Client: The target is the anti-sigma factor antagonist from Oceanotoga: MKCEYEQKLDNKVLLVKISGDFDVYFHKQIKDDLNTAIEREGSRYIILDFKNLNYIDSSGLGSLISLIKNTSSLSKKLCIISPKSNILKIFALTKLDQVLTIFKDYEEALKSYELN

The starting nanobody, numbered sequentially along its chain, is: QVQLVESGGGSVQAGGSLRLSCAASGTTFSINAMGWFRQAPGKEREGVAALRTNGLMSYYADSVKGRFTVSLDNAKNTVYLQMNSLKPEDTALYYCAASTNSRSLLSRAEGYNYWGQGTQVTVSA

The predicted pose of the binder on its target:
């Protein structure tokens, strides 16, 4: 699992691209870096780009829920964009699609947040 | 202590490429992040690209995303910035930076405690 991030729209958006497998091998440094960025960057909108995410297990789902709770406790918004069909199926089967904000792509997320 | 030595700057026409190098020496085992910052005349220094030395987390400025690539050669303690499709607005003094703080932000200069002297990159139209 690797992460790449950037700030967009005059630092209003933190775009985090996650690639590989989101599982029990989630590296502590990645978790620490993501939490630090969510807490200390001025971005009010966190967008997790799942376009290149191939797999997520129960440990990865737990970590995702934890990120959502941390983001909400800071009065920030978090969404997921571009999940593959297998990931969407997992969200539906676990009913996490009822608590996750999911958009097709970056443009749809910006439109929904009225940031375009 | 850590010393950083940059190289690879120069002049190029728009659309060209350059590769910057930064060799670290000294107590390099303590380095957690390395990256590149730039400053154009009359502007504030901005983060360009950076990575954690374990290779698992990277940062890119929106203005360089898709054109620039940061990489690390652990055997040489050397960070590189491959700059492709260069534009006149990329003209700046480019600084190498290193951090020993695992909780620092990759994007922000205040997270870095070692700095190179800078190498000039000039891109003509």
């Amino acid at each position: 699992m690797k992460c790449e991030y950037e700030q967009k729209l005059d630092n209003k958006v933190l775009l985090v691209k996650i690639s590989g497998d989101f599982d029990v091998y989630f590296h502590k440094q990645i978790k620490d870096d993501l939490n630090t960025a969510i807490e200390r960057e001025g971005s009010r909108y966190i967008i997790l780009d799942f376009k290149n995410l191939n797999y997520i297990d129960s440990s990865g789902l737990g970590s995702l829920i934890s990120l959502i709770k941390n983001t909400s406790s800071l009065s920030k918004k978090l969404c997921i964009i571009s999940p593959k069909s297998n990931i969407l199926k997992i969200f539906a089967l676990t009913k996490l699609d009822q608590v996750l904000t999911i958009f097709k792509d970056y443009e749809e997320a910006l439109k929904s947040y009225e940031l375009n | 202590q850590v010393q950083l030595v940059e190289s690879g700057g120069g002049s190029v026409q728009a659309g060209g490429s350059l590769r910057l190098s930064c060799a670290a020496s000294g107590t390099t085992f303590s380095i957690n992040a390395m990256g590149w910052f730039r400053q154009a005349p009359g502007k504030e220094r901005e983060g360009v690209a950076a990575l954690r030395t374990n290779g698992l987390m990277s940062y890119y400025a929106d203005s360089v995303k898709g054109r620039f690539t940061v990489s690390l050669d652990n055997a040489k303690n050397t960070v590189y910035l491959q700059m492709n499709s260069l534009k006149p607005e990329d003209t700046a003094l480019y600084y190498c930076a290193a951090s020993t703080n695992s909780r620092s932000l990759l994007s922000r200069a205040e997270g870095y405690n070692y700095w190179g002297q800078g190498t000039q990159v000039t891109v003509s139209a």

Consultant: All structures and binding changes here are computed by a model rather than measured.

Client: The first design changes the binder's N to F at position 32 in CDR1 and L to F at position 106 in CDR3. N32 has no steady contact, and L106 grazes the target's Y5. How would you characterise the effect?

Consultant: Unfavourable: predicted binding suffers. F32 makes no lasting contact, while F106 rests against the target's Y5. The binder's M57 loses Y5 and L34, so the new ring may displace a useful neighbour, though neither change is tested alone.

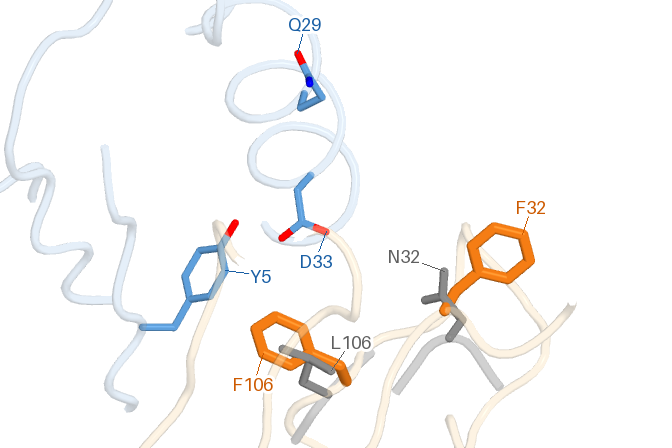
L106F and N32F near the target's Y5, Q29 and D33, with old side chains gray, new ones orange and target residues blue. Each close-up shows one of several predicted models, with close polar atoms joined by dashes; the discussion ignores those that don't recur across predictions.

Client: Take G to S at position 55 in CDR2, with L to Q at position 105 in CDR3. G55 brushes the target's K2; L105 lies against its T36, A37, R40 and E41. How would the interaction change?

Consultant: It is predicted to weaken greatly, with no reliable binding arrangement. Putting a polar amide on that helical patch is a plausible cause, but this pair can't establish it.

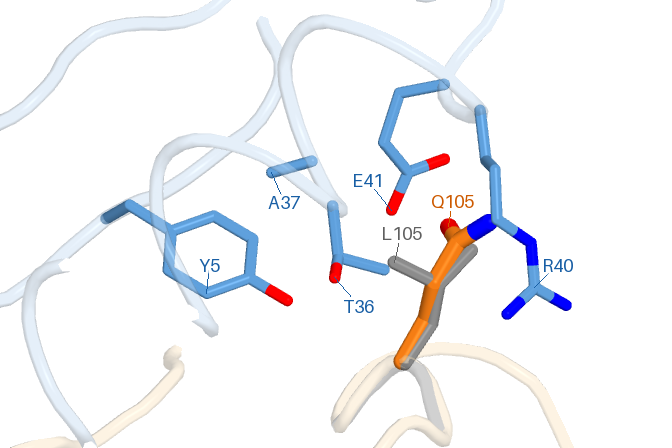
L105Q overlaid on the earlier pose, by the target's Y5, T36, A37, R40 and E41.

Client: Any binding penalty from N to R at position 32 with G to S at position 55, positions with little or no target contact?

Consultant: Yes, a predicted penalty. R32 finds no steady partner. S55 hydrogen-bonds to the target's D33 and touches Q29, but the binder's L56 loses I30 and its D62 stops nestling against K8. The new bond may not repay that rearrangement.

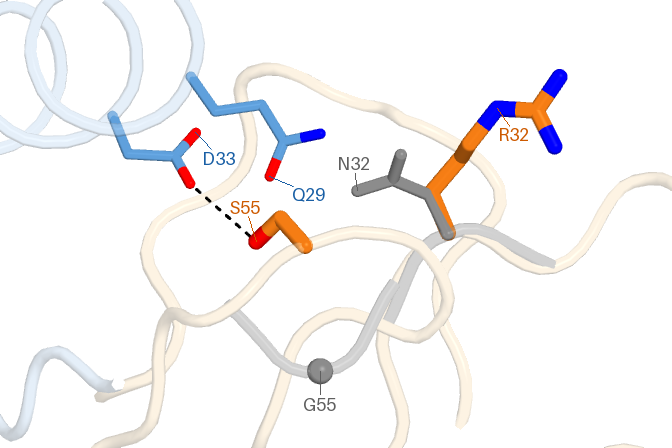
G55S and N32R near the target's Q29 and D33, with the old binder overlaid on the new pose.

Client: In CDR2, consider L to I at position 56 and S to F at position 58. L56 touches the target's H27 and I30 and bonds to C3's backbone; S58 bonds to the backbones of C3 and Y5. What is the net effect?

Consultant: Essentially no net effect is predicted, so the start remains the running best. I56 meets the target's F26 and I30, F58 covers K2 and E4, and the binder's M57 loses L34. The backbone hydrogen bonds survive, which may explain the tolerance.

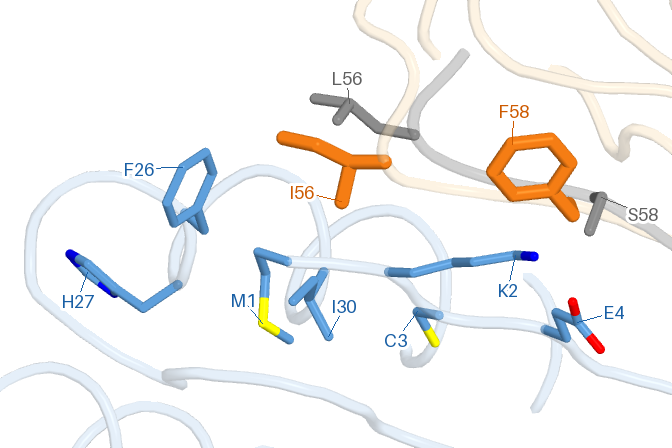
L56I and S58F beside the target's M1 to E4, F26, H27 and I30.

Client: If L to Q at position 105, on the target's T36, A37, R40 and E41, were the only difference, would binding remain the same?

Consultant: No, predicted binding drops sharply, and the model can't place the binder with confidence. This change alone is enough. Leucine probably supplies nonpolar contact with the target's A37 and the carbon stems of R40 and E41, where a buried amide would be costly.

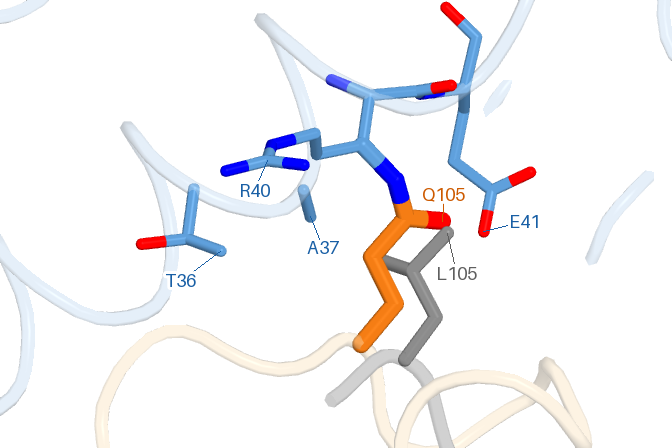
L105Q among the target's T36, A37, R40 and E41.

Client: Now M to F at position 57 in CDR2 and R to G at position 108 in CDR3. M57 touches the target's C3, Y5, I30, D33 and L34; R108 forms a salt bridge with its E41. The effect?

Consultant: Positive, by prediction, making this the running best. F57 contacts the target's C3, Y5, Q29, I30 and D33, and the binder's G55 gains a backbone hydrogen bond to K2. G108 gives up the salt bridge. A rigid ring may fill the space between strand and helix better, though the changes aren't separated.

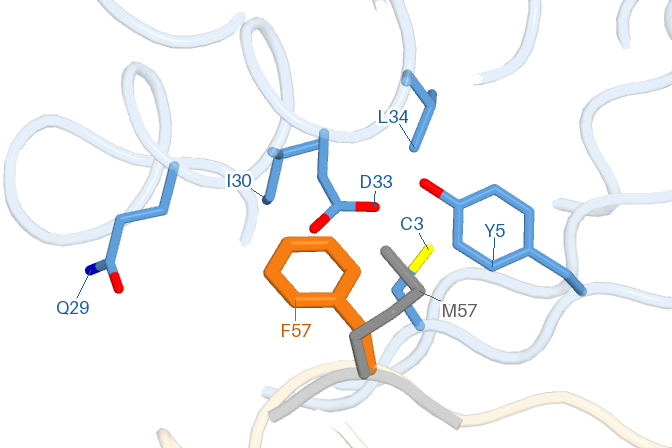
M57F among the target's C3, Y5, Q29, I30, D33 and L34.

Client: Characterise Y to I at position 59, where the CDR2 tyrosine leans on the target's Y5.

Consultant: Unfavourable: modelled binding suffers. I59 touches the target's Y5 and Q7, but the binder's Y60 loses its backbone bond to Y5. A flat aromatic ring may suit that surface better than a branched chain.

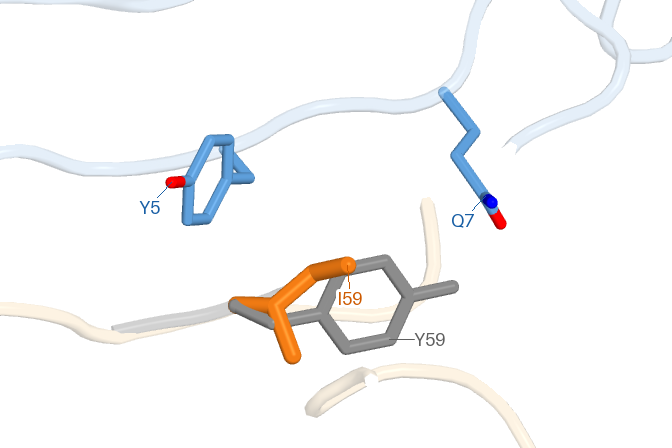
Y59I beside the target's Y5 and Q7.

Client: How would R to L at position 52 and G to I at position 55 alter the interaction? In CDR2, R52 pairs with the target's D33, and G55's backbone bonds to its K2.

Consultant: They would weaken it severely in the model, leaving no dependable pose. Leucine can't form the salt bridge, and isoleucine restricts a backbone that glycine leaves flexible. Either could be responsible.

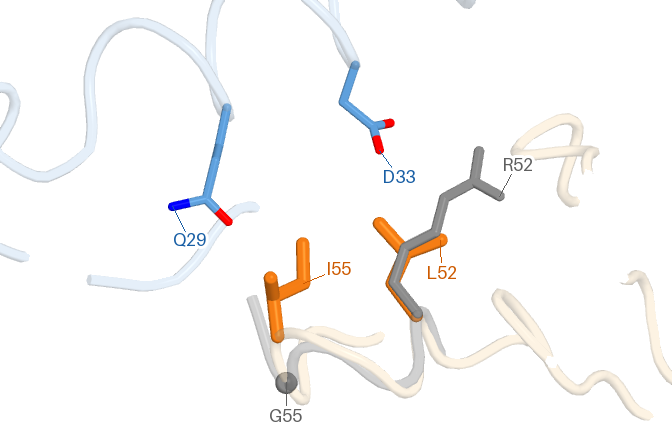
G55I and R52L overlaid on the earlier pose, near the target's Q29 and D33.

Client: Any penalty from L to E at position 105, which now rests on the target's A37, R40 and E41?

Consultant: Yes, a large predicted one, with the binder's placement uncertain. Glutamate could conceivably pair with the target's R40, but it also faces E41. As with glutamine, losing a nonpolar side chain seems the likeliest cause.

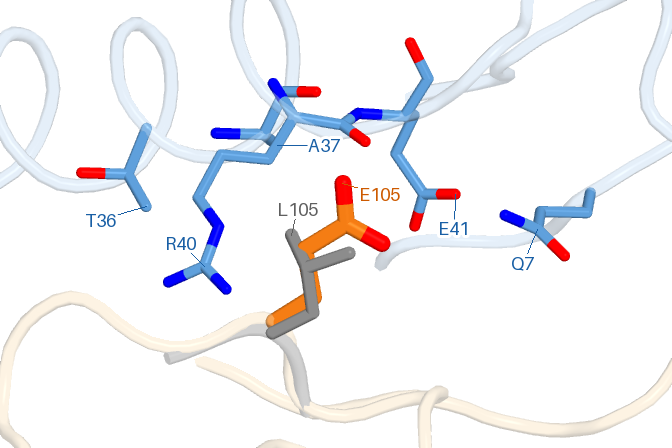
L105E overlaid on the earlier pose, by the target's Q7, T36, A37, R40 and E41.

Client: What is the net effect of F to N at position 57 with Y to F at position 59? Both touch the target's Y5, and F57 also reaches C3, Q29, I30 and D33.

Consultant: A heavy net loss in computed binding, and no convincing complex. Position 59 loses only a hydroxyl, whereas position 57 becomes small and polar. I suspect the latter, without proof.

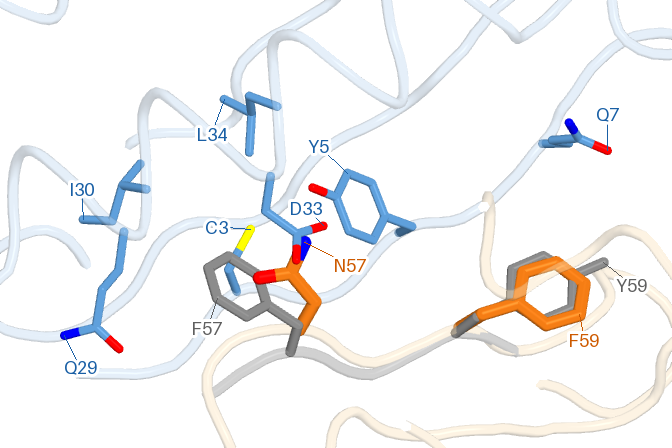
F57N and Y59F overlaid on the earlier pose, by the target's C3, Y5, Q7, Q29, I30, D33 and L34.

Client: In CDR3, R103 pairs with the target's E39 and has a backbone hydrogen bond with its R40, while L105 covers A37, R40 and E41. Would binding stay the same with R to Y at position 103 and L to N at position 105?

Consultant: No, it is expected to fall steeply, without a trustworthy pose. Another polar residue at 105 could account for that, so the cost of losing R103's charge stays unknown.

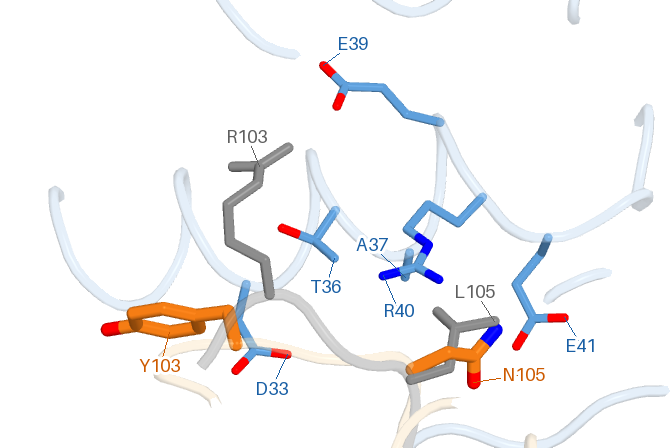
R103Y and L105N overlaid on the earlier pose, by the target's D33, T36, A37 and E39 to E41.

Client: What about G to S at position 55 with S to N at position 104? G55's backbone bonds to the target's K2; S104, in CDR3, skims its T36 and R40.

Consultant: Negative, and strongly so in the prediction, which finds no clear docking arrangement. Both residues grow, so crowding is possible, but the contacts don't explain a loss this large.

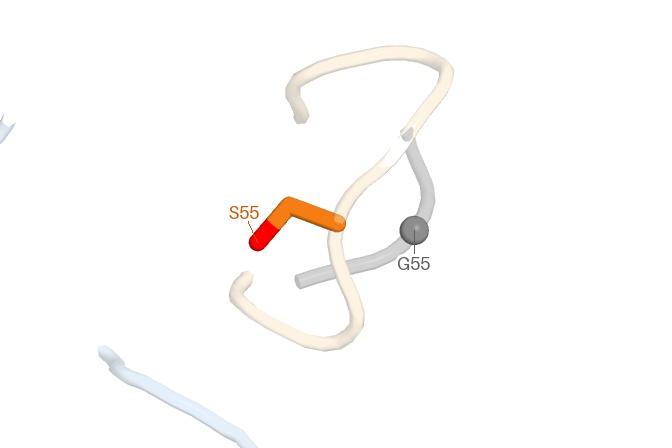
G55S overlaid on the earlier pose, with no target residue near enough to draw.

Client: Characterise S to F at position 58 with S to R at position 107. S58 bonds to the target's backbone at C3 and Y5; S107, in CDR3, hydrogen-bonds to its E41.

Consultant: Favourable: predicted binding improves, and this becomes the running best. F58 keeps those bonds and lies against the target's K2. R107 reaches Q7 and forms a salt bridge with E41, although the binder's G55 and Y60 lose backbone bonds. F58 was part of a neutral pair earlier, which hints at the arginine without isolating it.

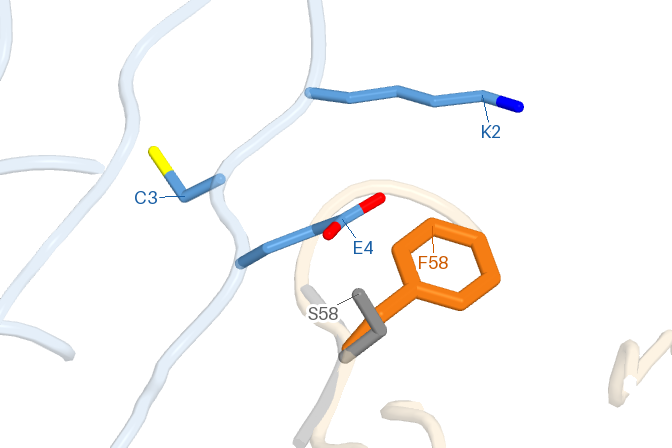
S58F beside the target's K2, C3 and E4.

Client: How would R to K at position 52 and N to Q at position 54 change things? R52 pairs with the target's D33, and N54 only grazes its Q29.

Consultant: They would greatly weaken the modelled interaction, leaving its geometry unresolved. Lysine keeps the charge, so arginine's reach and forked tip may matter. The longer glutamine could also disturb CDR2.

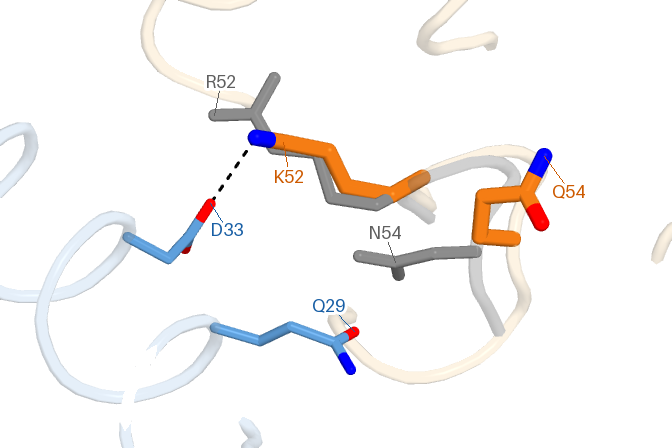
R52K and N54Q near the target's Q29 and D33.

Client: Any penalty from F to Y at position 57 with F to I at position 58? F57 touches the target's C3, Y5, Q29, I30 and D33; F58 touches its K2 and bonds to the strand's backbone.

Consultant: Yes, a severe predicted penalty, with no credible pose. Tyrosine may push a hydroxyl into a snug nonpolar site, though isoleucine's share is unknown.

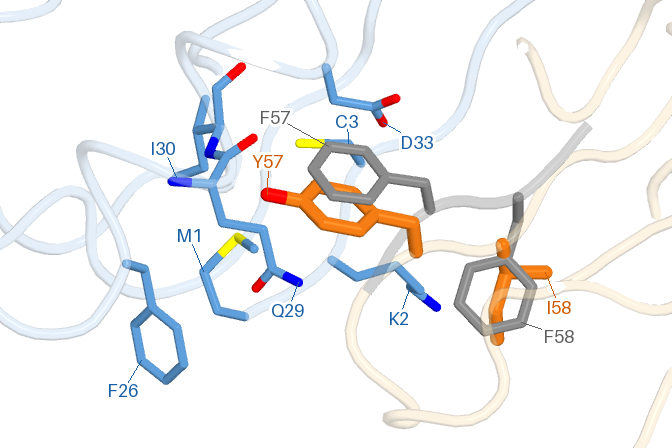
F57Y and F58I by the target's M1 to C3, F26, Q29, I30 and D33.

Client: And the net effect of F to Y at position 57, between the target's strand and helix, with R to Y at position 107, which contacts its Q7 and E41?

Consultant: A large net loss is predicted, and again the binder isn't reliably placed. Y57 recurs, adding to my suspicion of its hydroxyl, but Y107 also removes a salt bridge.

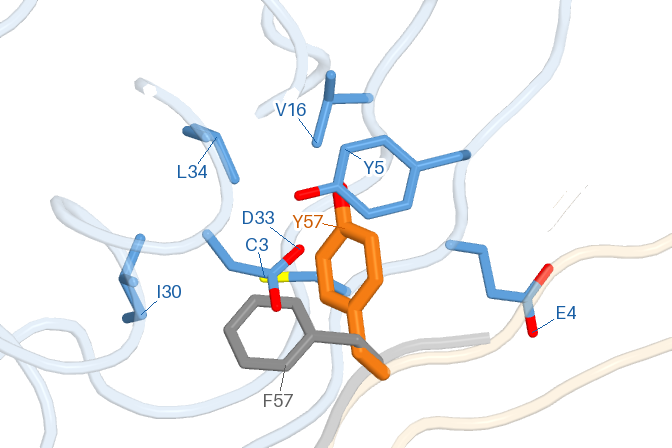
F57Y overlaid on the earlier pose, by the target's C3 to Y5, V16, I30, D33 and L34.

Client: L56 now touches the target's M1, F26 and Q29, and R107 pairs with its E41. With L to V at position 56 and R to S at position 107, would binding remain the same?

Consultant: No, predicted binding decreases greatly. V56 keeps only its backbone bond to the target's C3, S107 offers just a hydrogen bond to E41, and the binder's L106 leaves Y5. Both shorter side chains probably lack the reach.

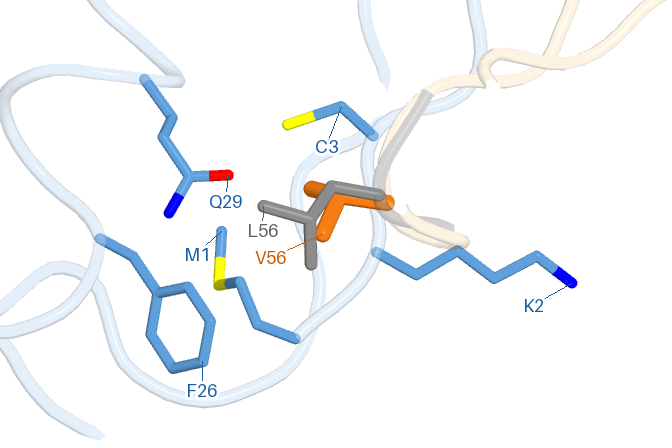
L56V by the target's M1 to C3, F26 and Q29.

Client: What does G to D at position 111 do? This CDR3 glycine has no steady target contact.

Consultant: Positive, by prediction, so it joins the running best. D111 forms a salt bridge with the target's R40. As the only change, it earns the credit, probably by complementing that charge from a previously unused position.

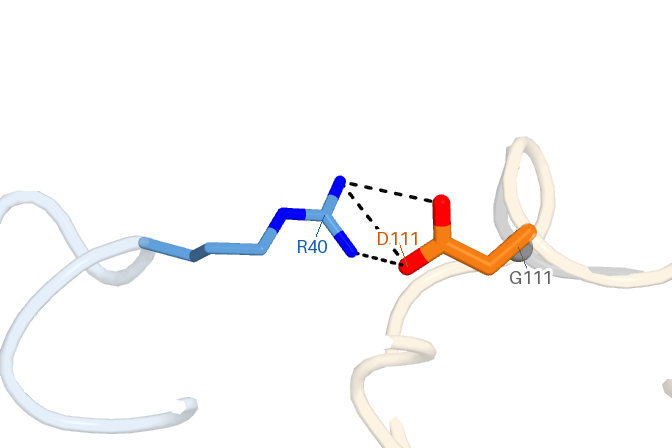
G111D beside the target's R40.

Client: Which design is best overall?

Consultant: That last one, predicted to bind far better than the start. It carries M to F at position 57, S to F at 58, S to R at 107, R to G at 108 and G to D at 111: QVQLVESGGGSVQAGGSLRLSCAASGTTFSINAMGWFRQAPGKEREGVAALRTNGLFFYYADSVKGRFTVSLDNAKNTVYLQMNSLKPEDTALYYCAASTNSRSLLRGAEDYNYWGQGTQVTVSA

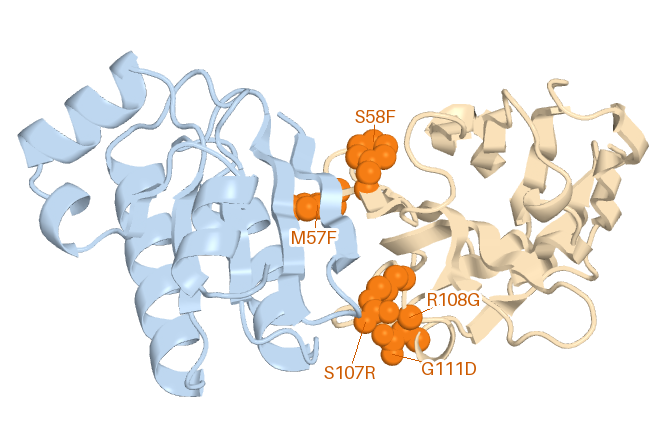
The final complex, target pale blue and binder pale orange, with side chains that differ from the start as orange spheres.

Client: What does this target want from a binder?

Consultant: The predictions favor CDR2 pairing with the target's strand at C3 and Y5 through the backbone of binder positions 56 and 58. Around that, they favor a leucine-sized side chain at 56, phenylalanine at 57 and tyrosine at 59, with leucine at 105 against the target's helix.

They also favor complementary charges: the binder's R52, R103, R107 and D111 meet the target's D33, E39, E41 and R40 respectively, while framework D62 meets K8 and K65 meets E4 and E6.

The clearest things to avoid are polar residues at 105 and isoleucine at 59. Replacing R52 or G55, shortening 56 or adding polarity at 57 also looks risky, though that evidence comes only from paired changes.